Minibinder design against the type IV secretion protein Rhs

The binder covers a largely helical face of the type IV secretion protein Rhs from Enterobacterales, where aromatic and aliphatic side chains lie among polar and charged ones. Every structure, and every gain, loss or lack of change described here, is computed rather than measured.

Target sequence: MITARGSFRRLTPGEITLSRFLYKNAIDYSLVKVHNASYFPFGLQNEETAVTPNGELYWPKKHFREDFSTETTRYLWWFMHEMAHVWQYQMGMNVRLRGIMSWAVTYKYSLPDYYSLADYGMEA

Starting binder, 67 residues in three helices: MSEERRAAAIFFVLDWLGPGPDDDDFDEDDIDEALRIFFSHPPFYSDDERREVRRLAYAFFRLVRSR

Predicted structure:
Amino acid sequence: MITARGSFRRLTPGEITLSRFLYKNAIDYSLVKVHNASYFPFGLQNEETAVTPNGELYWPKKHFREDFSTETTRYLWWFMHEMAHVWQYQMGMNVRLRGIMSWAVTYKYSLPDYYSLADYGMEA
Amino acid sequence: MSEERRAAAIFFVLDWLGPGPDDDDFDEDDIDEALRIFFSHPPFYSDDERREVRRLAYAFFRLVRSR
């Protein structure tokens, strides 16, 4: 199956199986679109960056794959990272979990590199 | 443990490690570091919850490496 540039496909059975390993029923997989397209207007998206706004994956042409579940470790891990953003989007409509997600996202952006250095010091 | 609590912990690990390595160099120690950081903050997870999250993260990591 070939997804033309500028169009989208649904998740493949293999992609769903991999995602269910981590996310189980927390994601509604039928809502997910995988775009062979940039999300931002022409010329504004980095060709080395995938983005997942509104729970749908957007891949630059060179990195789009028809089935990420058959790819090597780099693309497989990258796909699962983007699926974490799908999960974040869909869970963002669940008020009960906002507290957990809010702190984890804020913490990561606040201190990712500094915290790694502090971890070495804490092991002493 | 609820699906939401499990998913939040796994999301942190995946987001902490980024889009993934260019090769197969990262290992369970990298996962343990991410989890240690995550579990050090509210909302705190029980020992049983922590074990389940670690088991799932390791199982997924091994699955990915086998591909």

All mutations are in the binder. Each trial is built on and compared with the baseline, the best design up to that point.

Trial 1. Glu4→Met/Phe12→Lys is predicted to be harmful. In the first helix, Glu4 only grazes the target's Met91, Asn94 and Leu97, while Phe12 packs against target Trp103 and Ala104. Lysine puts a charge at that nonpolar contact, which may be the cost, but the variant has no reliable pose to confirm it.

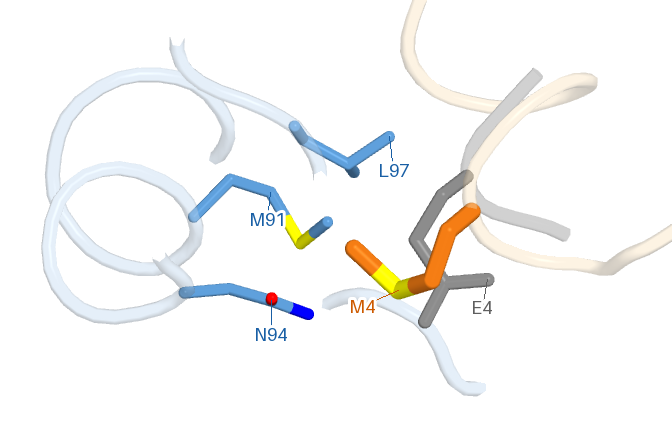
Glu4→Met, overlaid on the baseline pose near target Met91, Asn94 and Leu97, with the old side chain gray, the new one orange and the target blue. Here and below, any dashes link polar atoms that lie close in one sampled model; the description keeps to bonds found in a majority of the models.

Trial 2. With Glu4→Leu/Phe60→Trp, computed binding goes down. Phe60, in the third helix, sits against a hydrophobic patch formed by the target's Phe21, Leu22, Trp77 and Met80. Tryptophan could be too bulky there, although the variant cannot be placed with confidence and position 4 changes too.

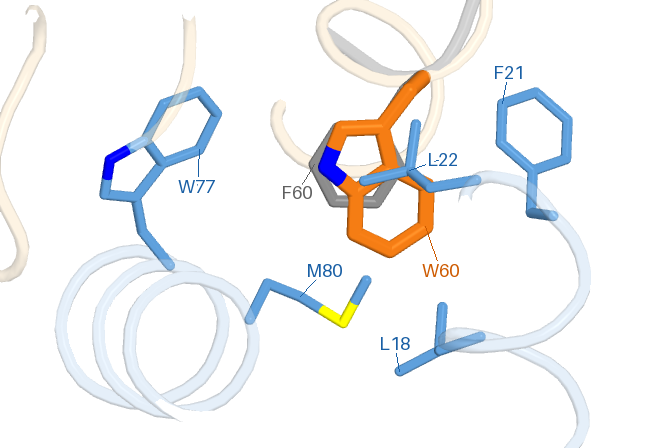
Phe60→Trp, overlaid on the baseline pose, with target Phe21, Leu22, Trp77 and Met80.

Trial 3. Ala59→Leu/Val64→Thr ranks worse. Also in the third helix, Ala59 touches target Phe21, and Val64 rests on target Thr73, Leu76 and Trp77. One mutation adds bulk and the other brings a hydroxyl to a mostly nonpolar spot. With the pose uncertain, either could be responsible.

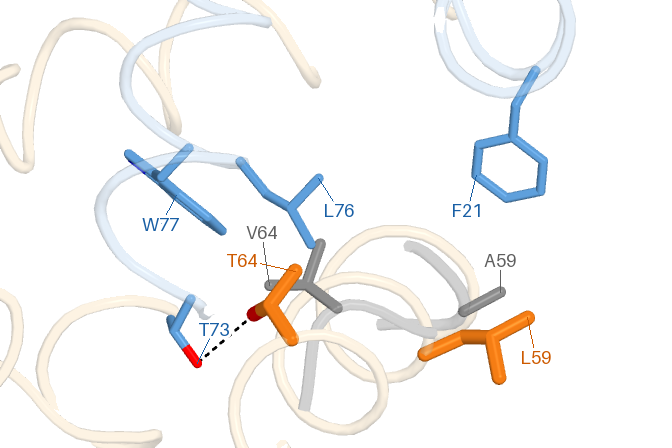
Val64→Thr and Ala59→Leu beside target Phe21, Thr73, Leu76 and Trp77.

Trial 4. Phe11→Trp/Phe12→Met/Phe60→Trp gives a predicted loss. Phe11 lies against the target's Ala84, Trp87 and Gln88, so all of the replaced rings are interface residues. No dependable pose emerges. Crowding by the larger tryptophans is a possible cause, and Phe60→Trp is shared with trial 2.

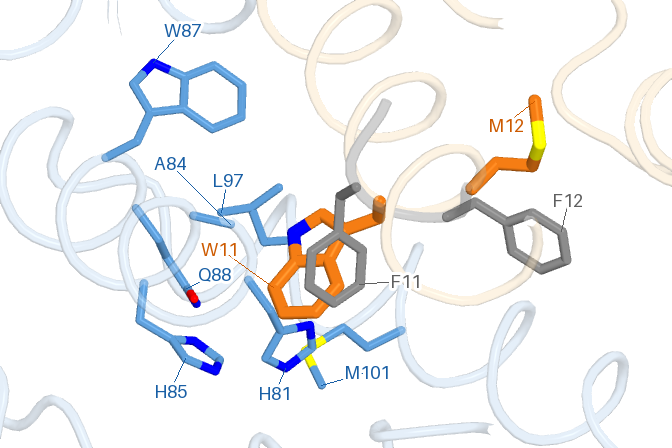
Phe11→Trp and Phe12→Met near target Ala84, Trp87, Gln88 and Met101.

Trial 5. Leu17→Met/Leu56→Arg leaves the ranking about level. In the baseline, Leu17 contacts target Trp77, and Leu56 contacts target Phe21 and Leu22. Arginine seems an awkward partner for these hydrophobic residues, and the variant's pose is too uncertain to explain why no penalty appears.

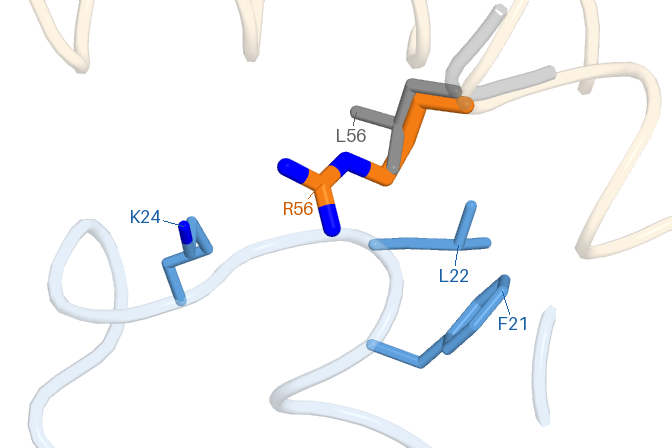
Leu56→Arg next to target Phe21, Leu22 and Lys24.

Trial 6. Asp22→Asn/Phe38→Ala/Val64→Ile is predicted to be harmless. Removing the charge at binder position 22 ends a salt bridge to target Arg74, and Ala38 no longer reaches target Trp103. In a shifted pose, Ile64 keeps target Thr73 and Leu76, gives up Trp77 and adds a backbone hydrogen bond to Thr73. The lost contacts may matter little, or be offset.

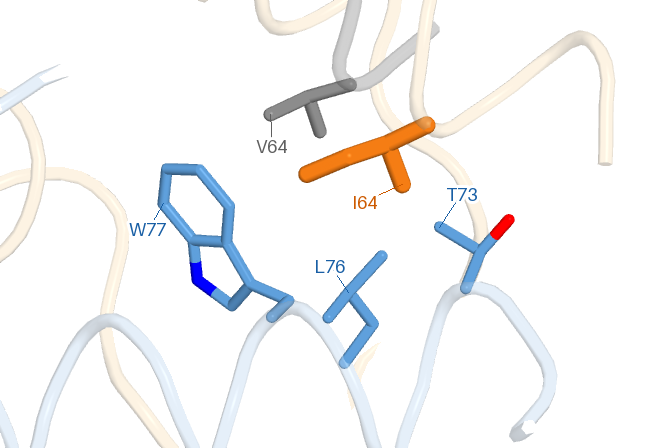
Val64→Ile with target Thr73, Leu76 and Trp77.

Trial 7. The Phe12→Val/Ile37→Tyr/Phe60→Thr variant is predicted to bind worse. Ile37, in the second helix, originally meets target Tyr107, and the other mutations swap interface rings for short branched side chains. Threonine would cover little of the hydrophobic patch beneath Phe60, though without a trustworthy pose this remains an inference.

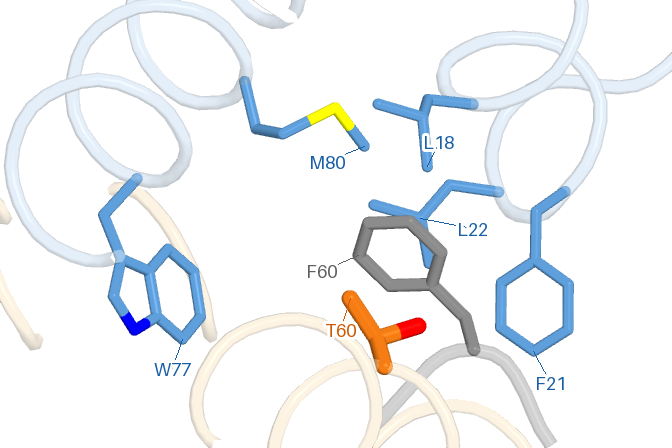
Phe60→Thr facing target Phe21, Leu22, Trp77 and Met80.

Trial 8. Ala8→Thr/Phe11→Leu makes little difference to computed binding. Position 8 loses its contact with target Ile100, while Leu11 meets the same Ala84, Trp87 and Gln88 on the target as phenylalanine does. The pose shifts, costing binder Gly18 its backbone hydrogen bond to target Trp77. Position 11 apparently does not need a ring.

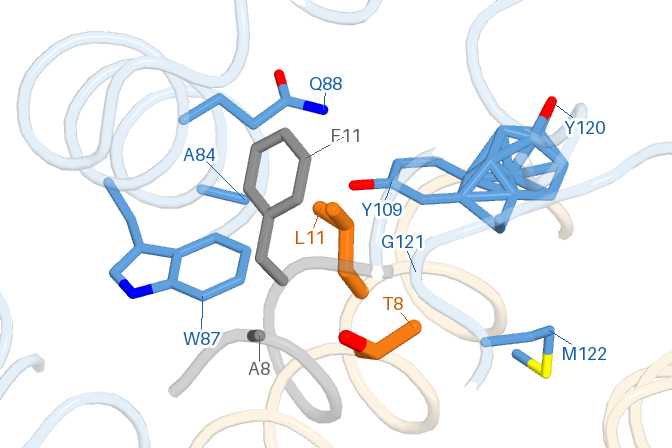
Phe11→Leu and Ala8→Thr near target Ala84, Trp87 and Gln88.

Trial 9. Phe11→Arg/Asp15→Lys brings a predicted loss. In the baseline, Asp15 lies against target Lys108 and shares a backbone hydrogen bond with it. Reversing its charge could create repulsion, and arginine at 11 puts a long, charged group where a nonpolar one packs. The model settles on no clear pose, so both explanations are tentative.

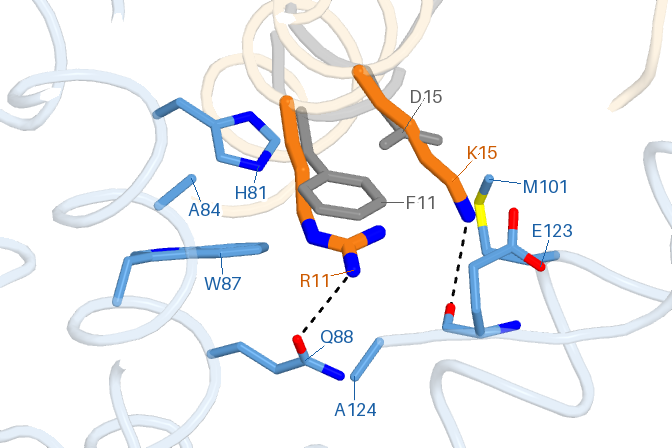
Phe11→Arg and Asp15→Lys with target His81, Ala84, Trp87 and Gln88.

Trial 10. Computed binding goes down with Pro19→Leu/Phe38→Tyr/Leu63→Ile. Pro19, in the loop after the first helix, rests on target Trp78. Phe38 meets target Trp103, and Leu63 meets target Leu18 and Phe21. Losing proline may loosen the loop, but the variant's placement is unreliable and the effects cannot be separated.

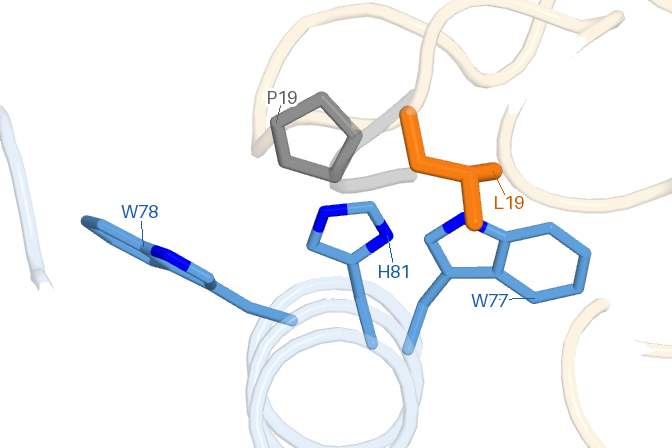
Pro19→Leu beside target Trp77, Trp78 and His81.

Trial 11. Leu17→Pro/Asp22→Arg ranks about the same as the baseline. Position 17 leaves target Trp77 and only brushes target Tyr114, while the salt bridge to target Arg74 disappears. New hydrogen bonds from binder Arg6 to the backbone of target Leu22, and between binder Phe12 and target Lys108, may compensate. As in trial 6, the salt bridge looks dispensable.

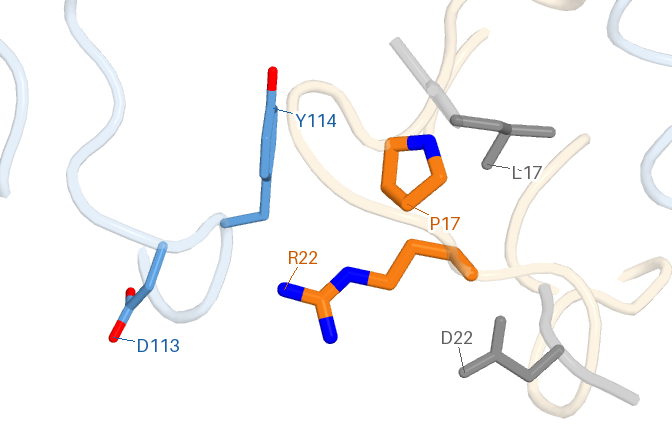
Asp22→Arg and Leu17→Pro, with the old binder overlaid on the new pose, near target Asp113 and Tyr114.

Trial 12. Leu14→Ile/Gly20→Tyr/Phe26→Trp is predicted to be neutral. Ile14 keeps target Trp77 and packs against target His81, but loses the backbone hydrogen bond to it. In the loop, Tyr20 reaches the target where glycine has no steady contact, lying on Trp78 and hydrogen bonding to the backbone of Glu48. Binder position 26 loses target Trp77, so gains and losses may cancel.

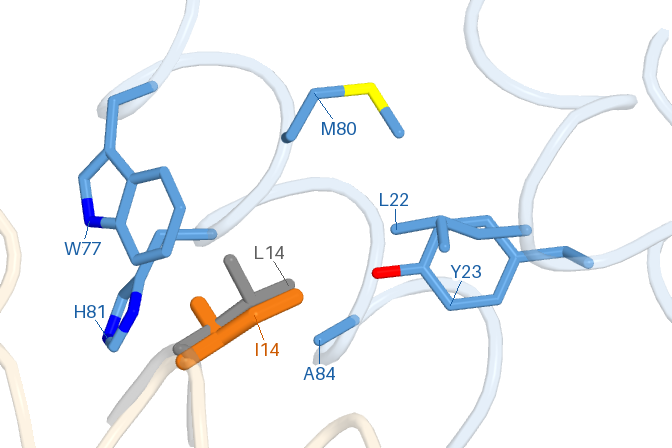
Leu14→Ile among target Leu22, Trp77, Met80 and His81.

Trial 13. Ala7→Leu/Leu14→Phe is predicted to be helpful, and becomes the baseline. Leu7 keeps target Trp87 and extends to target Tyr23. Leucine at 14 packs only against target Trp77, whereas phenylalanine spans the target's Leu22, Trp77, Met80 and His81. The larger side chains probably fill this mostly hydrophobic surface better, outweighing lost contacts with target Trp103 and Ala104, though neither is tested alone.

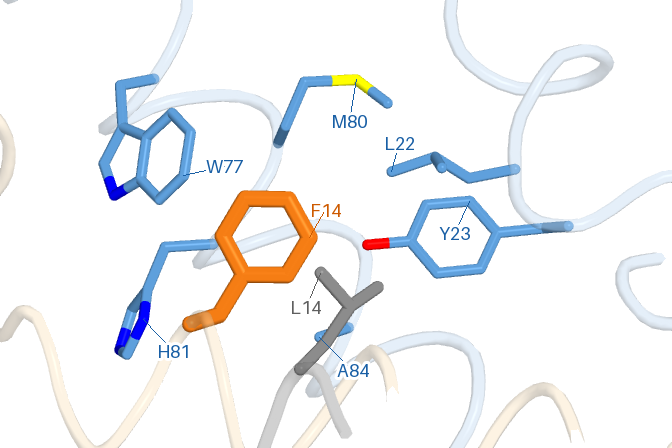
Leu14→Phe among target Leu22, Trp77, Met80 and His81.

Trial 14. Phe11→Ala/Gly20→Lys/Asp23→Pro yields a large predicted gain and is carried forward. Lys20 lies on target Trp78 and hydrogen bonds to the backbone of target Glu48, like tyrosine in trial 12, but also forms a salt bridge with Glu48. Ala11 retains target Trp87 while giving up Ala84, His85 and Gln88, perhaps letting the helix settle more comfortably. Pro23 has no steady target contact but could stiffen the loop. The credit belongs to the set.

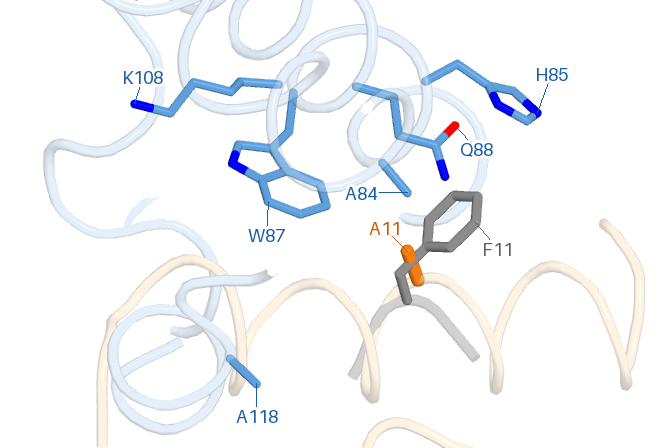
Phe11→Ala near target Ala84, His85, Trp87 and Gln88.

Trial 15. Ala11→Val/Phe14→Ser ranks far worse. Val11 regains target Ala84 and Gln88. Ser14 hydrogen bonds to target His81, but the ring's packing against the target's Leu22, Trp77, Met80, His81 and Ala84 is gone. The likeliest reading is that a small polar residue cannot replace so much nonpolar contact. Binder Lys20 also comes near the like charge of target Arg74.

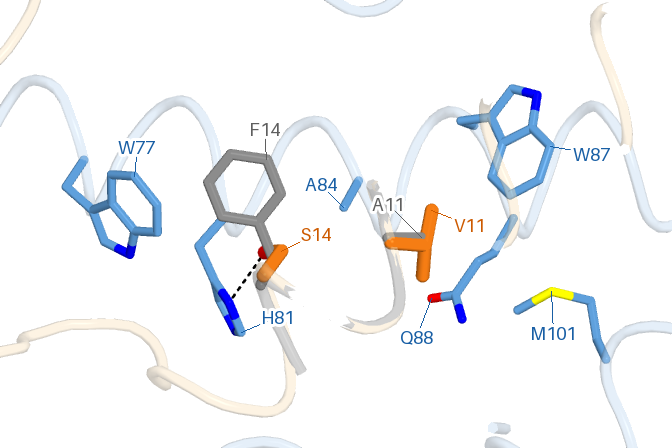
Phe14→Ser and Ala11→Val, with the old binder overlaid on the new pose, beside target Trp77, His81, Ala84 and Trp87.

Trial 16. With Gly18→His/Phe60→Leu, computed binding goes down sharply. Binder position 18 trades its backbone hydrogen bond to target Trp77 for contacts with target His81, and Leu60 no longer reaches target Leu22. The pose shifts, taking binder Ala11 off target Trp87 and binder Leu17 off target Trp77. Both a disturbed turn at the glycine and thinner packing at 60 could contribute.

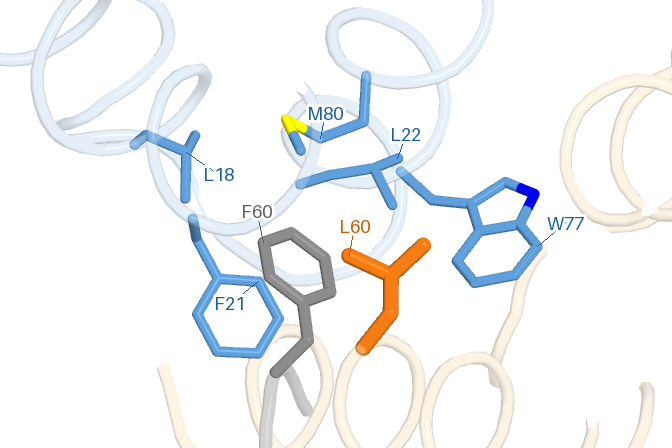
Phe60→Leu with target Phe21, Leu22, Trp77 and Met80.

Trial 17. Phe60→Leu/Val64→Leu/Arg67→Lys is predicted to bind much worse. Leu60 holds on to target Phe21 alone. Leu64 moves its packing from target Thr73 and Leu76 to Trp77 and Met80, apparently a poor substitute for the missing ring. At the binder's end, Lys67 keeps target Leu76 but loses arginine's hydrogen bond to the backbone of target Ser69.

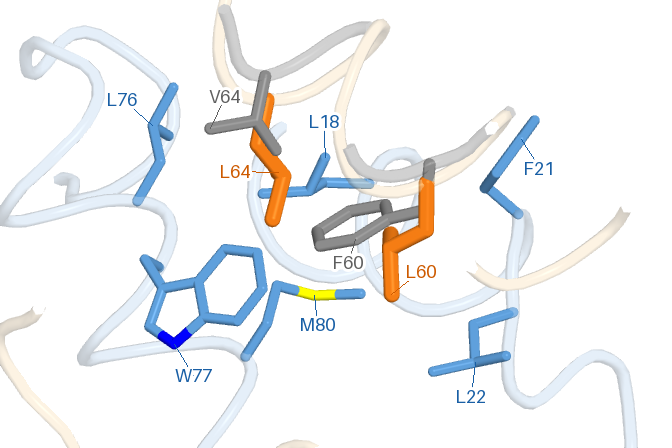
Val64→Leu and Phe60→Leu, with the old binder overlaid on the new pose, near target Phe21, Leu76, Trp77 and Met80.

Trial 18. Ala8→Gln/Leu17→Ile/Arg67→Lys ranks better and takes over as the baseline. Gln8 only skims target Trp87, as alanine does. Ile17 stays on target Trp77, which binder Ile31 now also reaches, and Lys67 again keeps target Leu76 without the Ser69 hydrogen bond. Closer packing around Trp77 may help, but the contacts explain little. Arg67→Lys now seems an unlikely cause of the loss in trial 17.

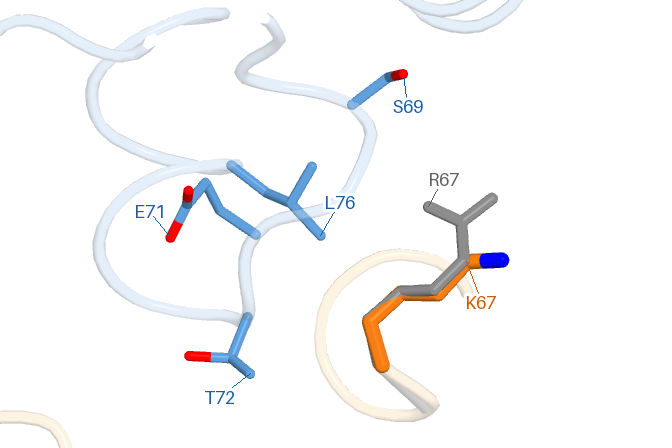
Arg67→Lys near target Ser69, Glu71, Thr72 and Leu76.

Trial 19. Phe26→Leu/Phe60→Leu/Val64→Leu produces a large predicted loss. Leu26 maintains the contact with target Trp77, but Leu60 again touches only target Phe21, and Leu64 again turns to target Trp77 and Met80. Binder Phe14 also loses target Leu22, and binder Ile31 loses target Trp77. The repeat of trial 17 points to the leucine pair at 60 and 64, and Phe60→Leu is common to trial 16 as well.

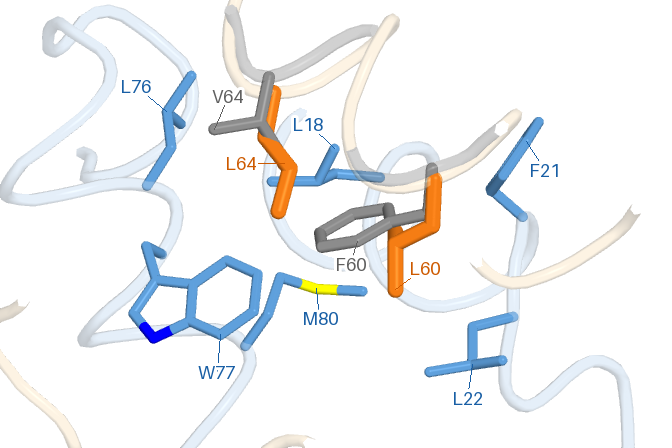
Val64→Leu and Phe60→Leu, with the old binder overlaid on the new pose, beside target Phe21, Leu22, Trp77 and Met80.

The best design overall comes from trial 18 and carries Ala7→Leu/Ala8→Gln/Phe11→Ala/Leu14→Phe/Leu17→Ile/Gly20→Lys/Asp23→Pro/Arg67→Lys. It ranks far better than the start, with a confidently predicted interface.

Final sequence: MSEERRLQAIAFVFDWIGPKPDPDDFDEDDIDEALRIFFSHPPFYSDDERREVRRLAYAFFRLVRSK

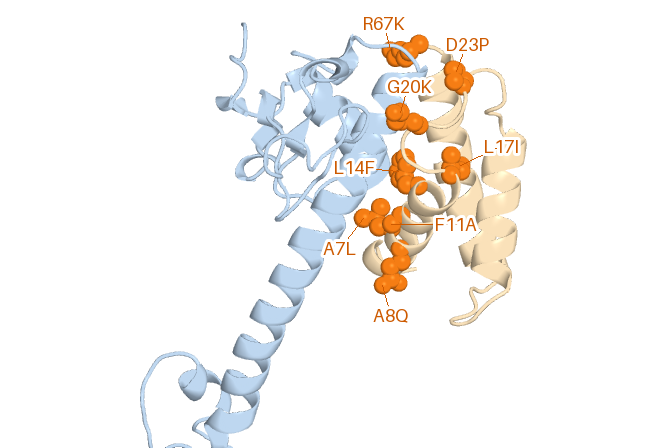
The final complex, with the target pale blue, the binder pale orange and side chains that differ from the start shown as orange spheres.

The predictions favor a binder that covers the target's hydrophobic patch of Phe21, Leu22, Trp77 and Met80 with phenylalanines at positions 14 and 60. Target Trp77 is the hub, also met by binder Ile17, Pro21, Phe26, Ile31 and the backbone of Gly18. Around this core, the favored binder has leucine at 7 and a small residue at 11 against target Trp87, proline at 19 and lysine at 20 over target Trp78, with the lysine reaching target Glu48, and valine at 64 against target Thr73 and Leu76. The starting contacts with target Arg74 and Trp103 appear expendable.

The predictions argue against replacing Phe60, since every variant with tryptophan, threonine or leucine there ranks worse. They also disfavor a small polar residue at 14, tryptophan or arginine at 11, histidine at 18, and leucine or threonine at 64. Each of these is tested only alongside other mutations, so the evidence is strongest where the pattern repeats, as it does at position 60.